Mutating a nanobody against the Rubisco small subunit

The target is the ribulose bisphosphate carboxylase small subunit from Cyanophyceae.

Target sequence: MNGSLTIAWIREVLSQKFYIGVEQADTRRFRANSWSDCGVIRATQEEEAIAAVAQLLQRYPHQYVRLFSINPGTRQRGSGLVIQQPDVL

Starting nanobody, numbered sequentially like the target: EVQLVESGGGLVQAGGSLRLSCAASGSISSVLTSRWYRQAPGKQRELVASIILGRVKNYVDSVKGRFTISRDNAENTLYLQMNSLKPEDTAVYYCWDRYEGVGLSSYWGQGTQVTVSS

Predicted structure:
């Protein structure tokens, strides 16, 4: 029923007890793979994590936004998921 | 490709209510963000309401407390409940969706007319 790729990704990360890192980039930085840190979401409840992600998407409405998982034990980051890009007009 | 079709517009007296719908069809992935815009004659299109990931809602100040955006993901339909309508709400209302996945594509509807008589 819920086909949201982003929500499914968040759910998987939380099931592993990982945190969610967030980065943003304008088009130039995106092409250069040069992302700015937007902080870490440490919510453990799905709805809190979804709301936090959605608020960041609202804050950066014209930027690329990507999420990545963070294993708090090893401090390794997982692969990223780009969930927003600038409008193409 | 996705097509968005608005419905529910019409003529209503001031103080009345309307519910706009925006049905999505075609090759549909999950919606990231949905918005309602409106454009009155001679004015630029303005954002009215948005909903992100089905969770975070925002409204332009002039409609707060009167309009409610919502989405039925099972029906791929976006709604705008408009209460306490004013002549100033007269406009063509447009829906806009951005979809998740490759490309993060966005689409506009063709619009539905809302006319509020005094």

All structures and binding outcomes described here are computed predictions, not measurements.

The first design makes two mutations in the nanobody's CDR3, R98L/L104Y. R98 forms a salt bridge with target D87, and L104 packs against the target's I83, Q84 and Q85. The pair comes out far behind in the prediction, so the starting nanobody remains the parent sequence. L98 finds no lasting partner, while Y104 hydrogen bonds to the backbone of target V82 and I83 and still touches I83 and Q85. The lost charge pair or the bulkier ring could be responsible, but their effects cannot be separated here.

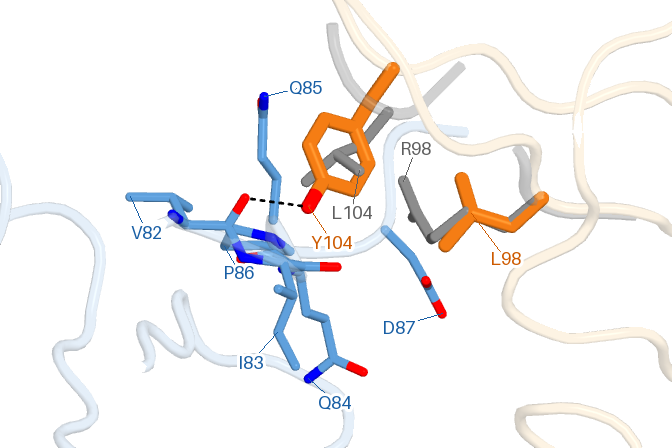
R98L/L104Y beside target residues V82 to D87, with old side chains in gray, new ones in orange and the target in blue. These views use one predicted model apiece and draw its polar contacts as dashes; the text follows the consensus of the predictions, so the two can differ.

S30N changes a CDR1 serine that rests against target S4. The predicted effect is positive, and the mutation enters the parent sequence. N30 only grazes target G3 and L5, but nanobody R98 gains hydrogen bonds to target Q84 and the backbone of P61, while some packing is lost elsewhere. The benefit may come from a resettling of the interface more than from the asparagine's own contacts.

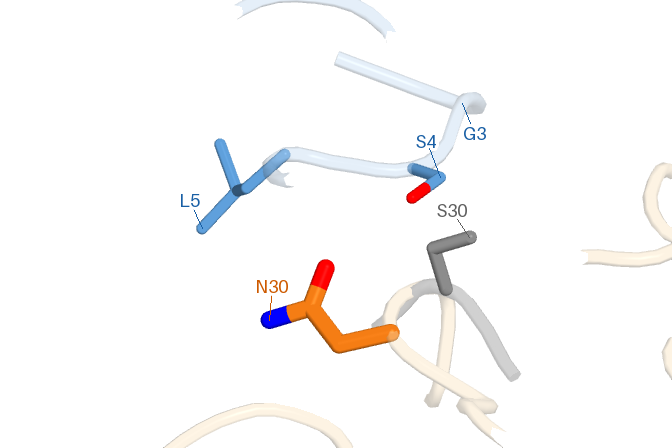
S30N with target G3, S4 and L5.

Next door in CDR1, V31T replaces a valine that has no persistent contact with the target. This design is a better predicted binder and becomes the parent sequence. T31, similar in shape but polar, makes no persistent contact either. Elsewhere, nanobody R55 now touches target I7 and nanobody S105 hydrogen bonds to the backbone of target V88. The contacts offer no direct explanation for the gain.

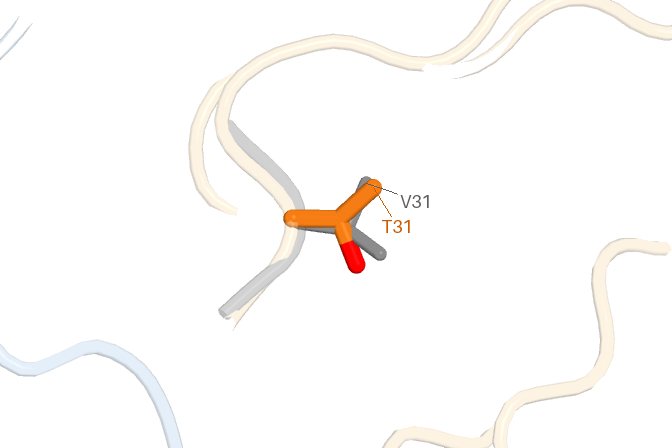
V31T, with no target residue near enough to be drawn.

S106Q lengthens a CDR3 side chain that hydrogen bonds to target D87. The mutation is predicted to diminish binding and is dropped. Q106 lies against target D87 and V88 and bonds to the V88 backbone instead. The nanobody also shifts, gaining a salt bridge from its R35 to target D87 but losing contacts with target I7 and Q84. The longer side chain may fit only at the expense of packing elsewhere.

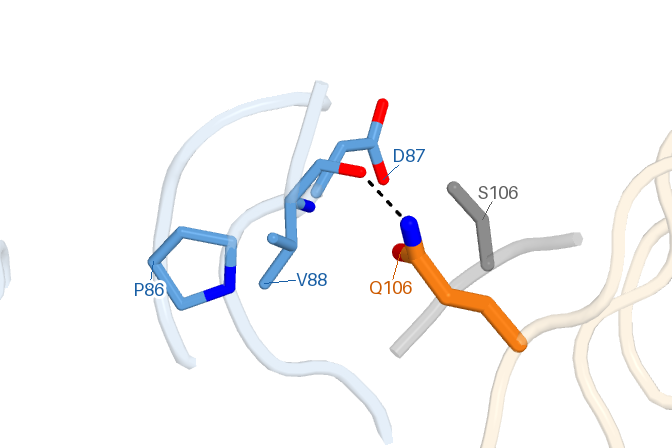
S106Q with target P86, D87 and V88.

In CDR2, V56A trims a valine that packs against A54 on a target helix. The design comes out behind in the prediction, leaving the parent sequence unchanged. A56 scarcely reaches target A54, and neighboring R55 loses touch with target I7. In this setting, the valine's extra methyl groups may help seat the loop against the helix.

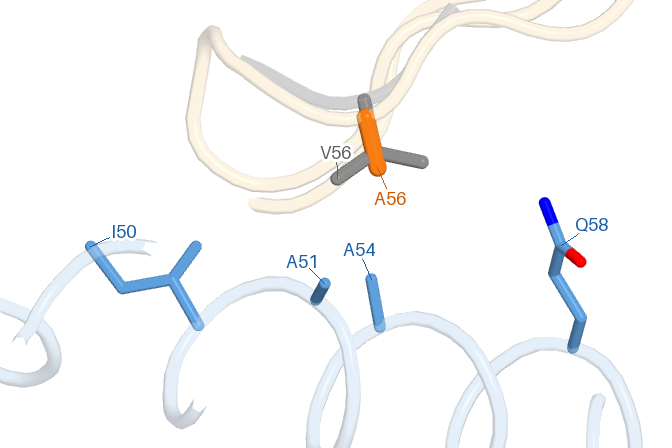
V56A with target I50, A51, A54 and Q58.

G103L/S105Q alters two CDR3 residues. The backbone of G103 hydrogen bonds to target Q85, and S105 bonds to the backbone of target V88. The result is a poorer predicted binder, and neither mutation is kept. L103 merely brushes target Q85, and Q105 rests on target D87. Both hydrogen bonds disappear, as does the salt bridge from nanobody R98 to target D87. Larger side chains may disturb the loop's fit, though either mutation could be the cause.

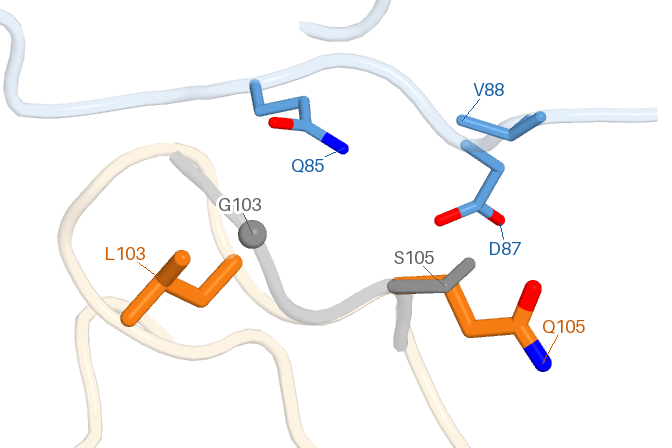
G103L/S105Q with target Q85, D87 and V88.

N58F/R98L pairs a CDR2 mutation with one in CDR3. N58 hydrogen bonds to target Q58, while R98 bonds to target Q84 and the P61 backbone and forms a salt bridge with D87. Together the mutations are predicted to boost binding, and both join the parent sequence. F58 spreads across target A54, Q55 and Q58, and L98 packs against target Q85. The nanobody shifts, and its N30 and T31 form hydrogen bonds with target M1, G3 and S4. Broader packing and a better anchored N-terminus plausibly outweigh the lost polar contacts, although this comparison credits neither mutation alone. It does show that a design can improve without R98.

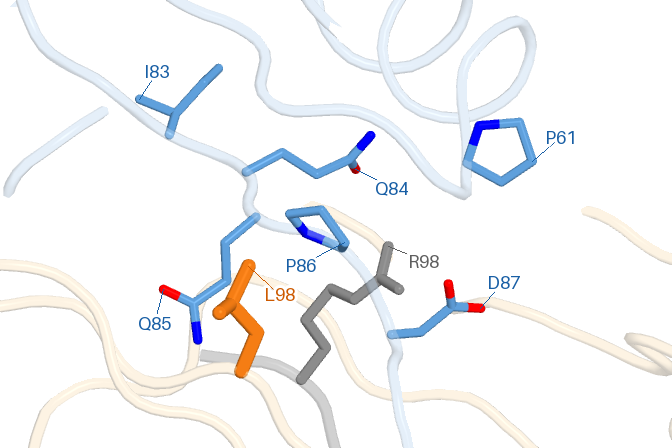
The R98L mutation with target P61 and I83 to D87.

E100Y replaces a CDR3 glutamate that touches target G3 and L5 and hydrogen bonds to the backbone of S4, L5 and T6, as well as to the T6 side chain. The predicted effect is negative, so the glutamate stays. Y100 packs against target L5 and L81 but makes none of those bonds. A carboxylate can accept hydrogen bonds from successive backbone NH groups at the start of a helix, and nonpolar contact is probably a poor substitute.

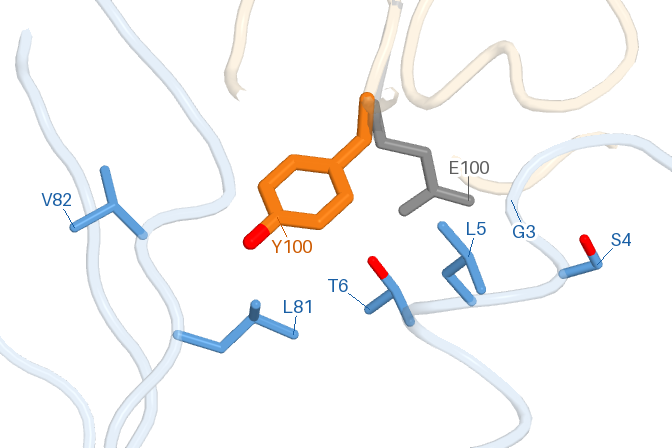
E100Y with target G3 to T6, L81 and V82.

G54E adds a side chain to a CDR2 glycine that only skims target N2. Predicted binding is essentially unchanged, and the mutation is not adopted. E54 hydrogen bonds to the backbone of target S4 and packs against S4 and I7. Meanwhile, nanobody N30 and T31 give up their previous bonds to the target's N-terminus, with N30 switching to the backbone of target G3. The gains and losses appear to cancel.

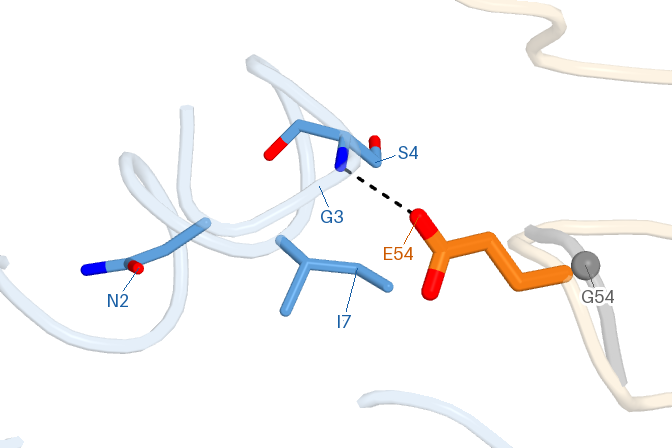
G54E with target N2, G3, S4 and I7.

L104K puts a charge in place of the CDR3 leucine that lies along target V82, I83, Q84 and Q85. This design falls behind the parent sequence in the prediction and is set aside. K104 hydrogen bonds to the backbone of target V82 and, through its own backbone, to Q85, but packs only against I83. Leucine's branched, nonpolar side chain likely covers this strand better, and the lysine finds no salt bridge to offset that loss.

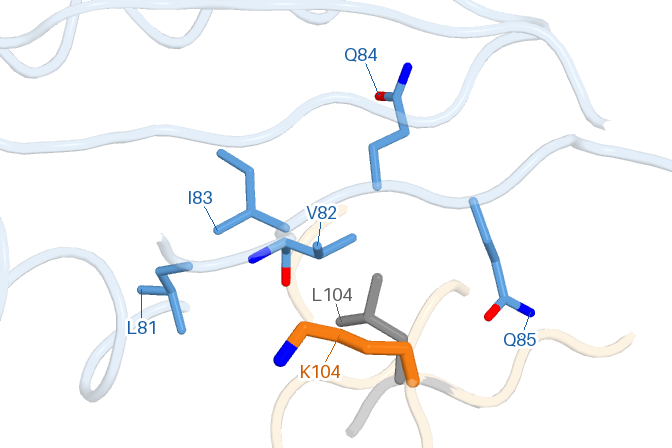
L104K with target L81 to Q85.

L32E/R35M changes two CDR1 residues. L32 packs against target I83. R35 touches target P61, hydrogen bonds to its backbone and to Q84, and forms a salt bridge with D87. The pair is predicted to diminish binding greatly and is discarded. The nanobody adopts a different pose, in which E32 has no stable partner and M35 only grazes target A54 and Q58. Placing a charge beside a nonpolar residue, removing the arginine's polar network, or both may undo the original arrangement.

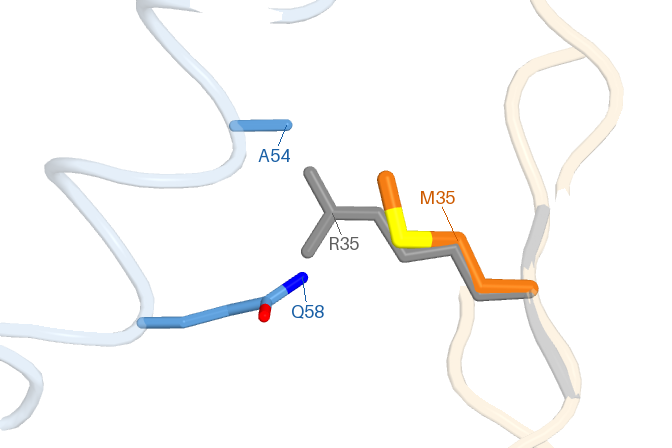
R35M with target A54 and Q58, with the old binder laid onto the new pose.

F58N restores the original CDR2 asparagine in place of the ring that covers target A54, Q55 and Q58. The reversion is a poorer predicted binder, so F58 is retained. N58 hydrogen bonds to target Q58 and touches only that residue. Nanobody S50 loses its own bond to target Q58, and nanobody R55 comes close to the like-charged target R11. Because position 58 changes alone, this design supports a contribution from phenylalanine itself, probably through wider coverage of the helix.

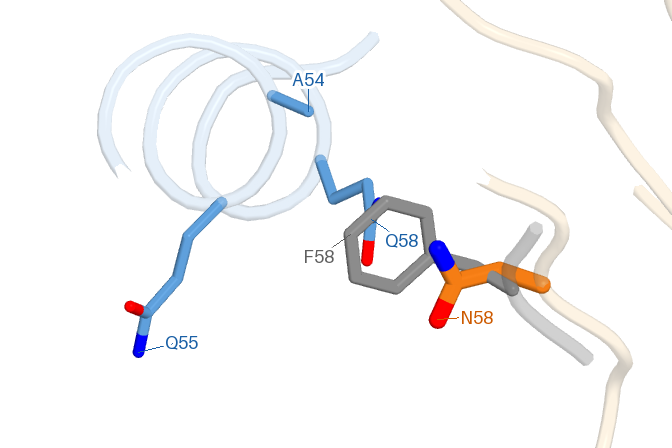
F58N with target A54, Q55 and Q58.

E100F again replaces the CDR3 glutamate that hydrogen bonds to target S4, L5 and T6. The predicted effect is strongly negative, and the parent sequence stands. Like the tyrosine, F100 settles against target L5 and L81, but its side chain cannot hydrogen bond at all. Nanobody R55 gains a salt bridge with target E46 while also approaching R11. The loss of the glutamate's bonds is again the likeliest cause.

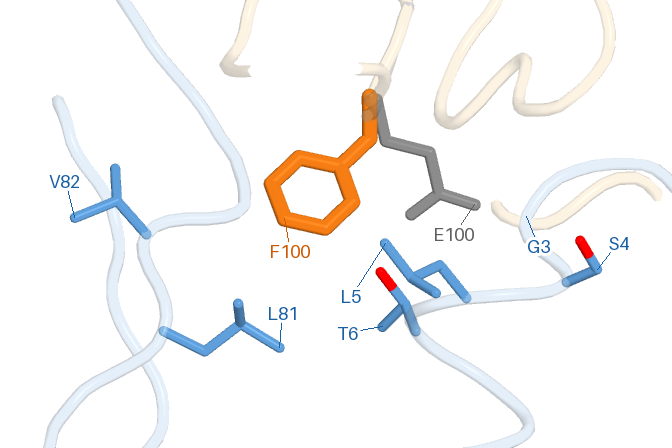
E100F with target G3 to T6, L81 and V82.

E100T offers a small polar side chain in place of the same glutamate and its bonds to target S4 through T6. It comes out far behind in the prediction and is not kept. T100 makes only glancing contact with target L5. Bulk alone therefore cannot explain the aromatic results. All three replacements lose the same hydrogen bonds, suggesting that this site needs glutamate's reach and carboxylate.

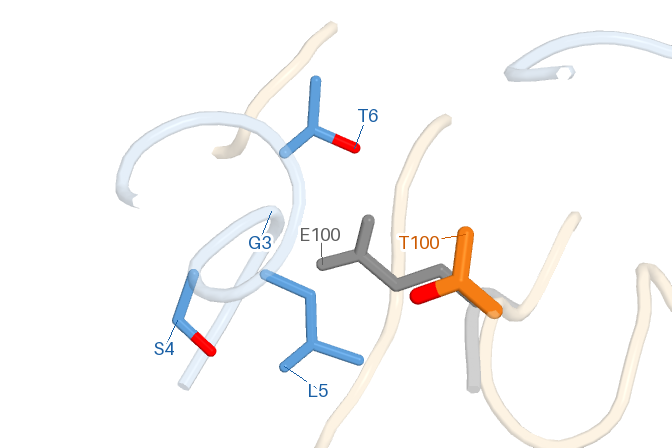
E100T with target G3, S4, L5 and T6.

V56A is now made in the parent sequence carrying F58 and L98, where the CDR2 valine still packs against target A54. This time the prediction shows no clear difference, and V56 stays. A56 again hardly touches target A54, but no other contacts change. The valine's value seems to depend on its surroundings, perhaps because F58 now covers target A54 too.

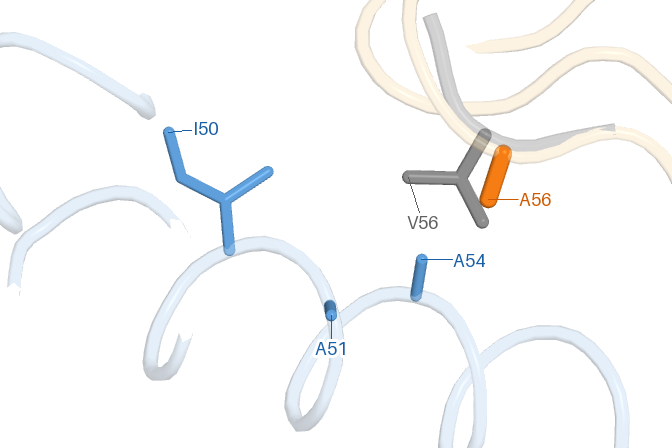
V56A with target I50, A51 and A54.

T31V reverses the earlier CDR1 mutation, at a residue whose backbone now hydrogen bonds to the backbone of target G3. The predicted effect is neutral, and the parent sequence keeps T31. V31 makes the same bond, as is reasonable for an interaction that involves no side chain. Threonine's earlier advantage is not apparent in this background.

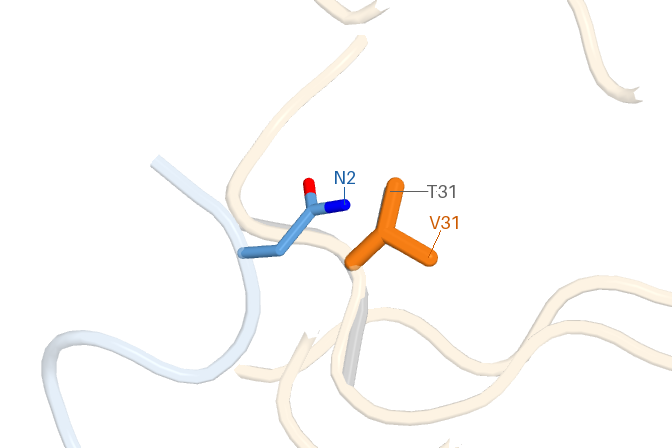
T31V with target N2.

The best design overall carries S30N/V31T/N58F/R98L. It is a far better predicted binder than the starting nanobody, and its interface is modelled with confidence.

Final sequence: EVQLVESGGGLVQAGGSLRLSCAASGSISNTLTSRWYRQAPGKQRELVASIILGRVKFYVDSVKGRFTISRDNAENTLYLQMNSLKPEDTAVYYCWDLYEGVGLSSYWGQGTQVTVSS

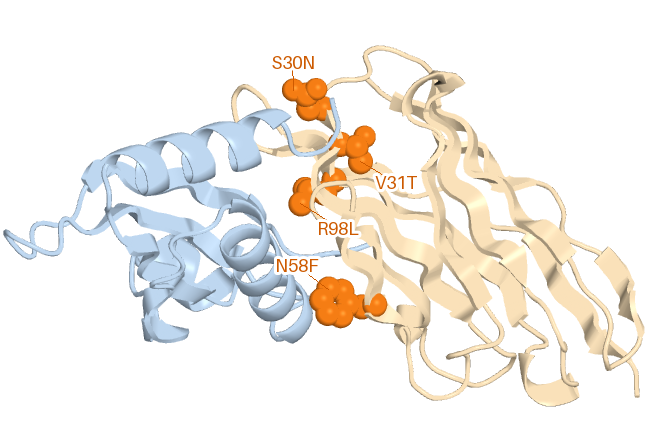
The final complex, with the target in pale blue, the nanobody in pale orange and the side chains that differ from the start as orange spheres.

Against this target, the predictions favor polar anchors combined with nonpolar packing. At the target's N-terminus, the clearest preference is for glutamate at nanobody position 100, bonding to target S4 through T6. Asparagine at nanobody position 30 adds bonds nearby, while position 31 contributes its backbone and accepts threonine or valine. The target helix from I50 to Q58 is covered by nonpolar CDR2 residues. Phenylalanine is preferred to asparagine at nanobody position 58, alongside the unmutated I52 and L53, and valine is the safer choice at 56.

Along the target's V82 to Q85, the predictions favor leucine at nanobody position 104. The nanobody's L32 and R35 are best kept, the first against target I83 and the second reaching target P61, Q84 and D87, although they were only changed together. The predictions argue against rings or a short side chain at nanobody position 100, lysine at 104, and the enlargements tried at 103, 105 and 106. They also discourage judging a mutation by its new hydrogen bonds alone, since these often come at the cost of contacts elsewhere.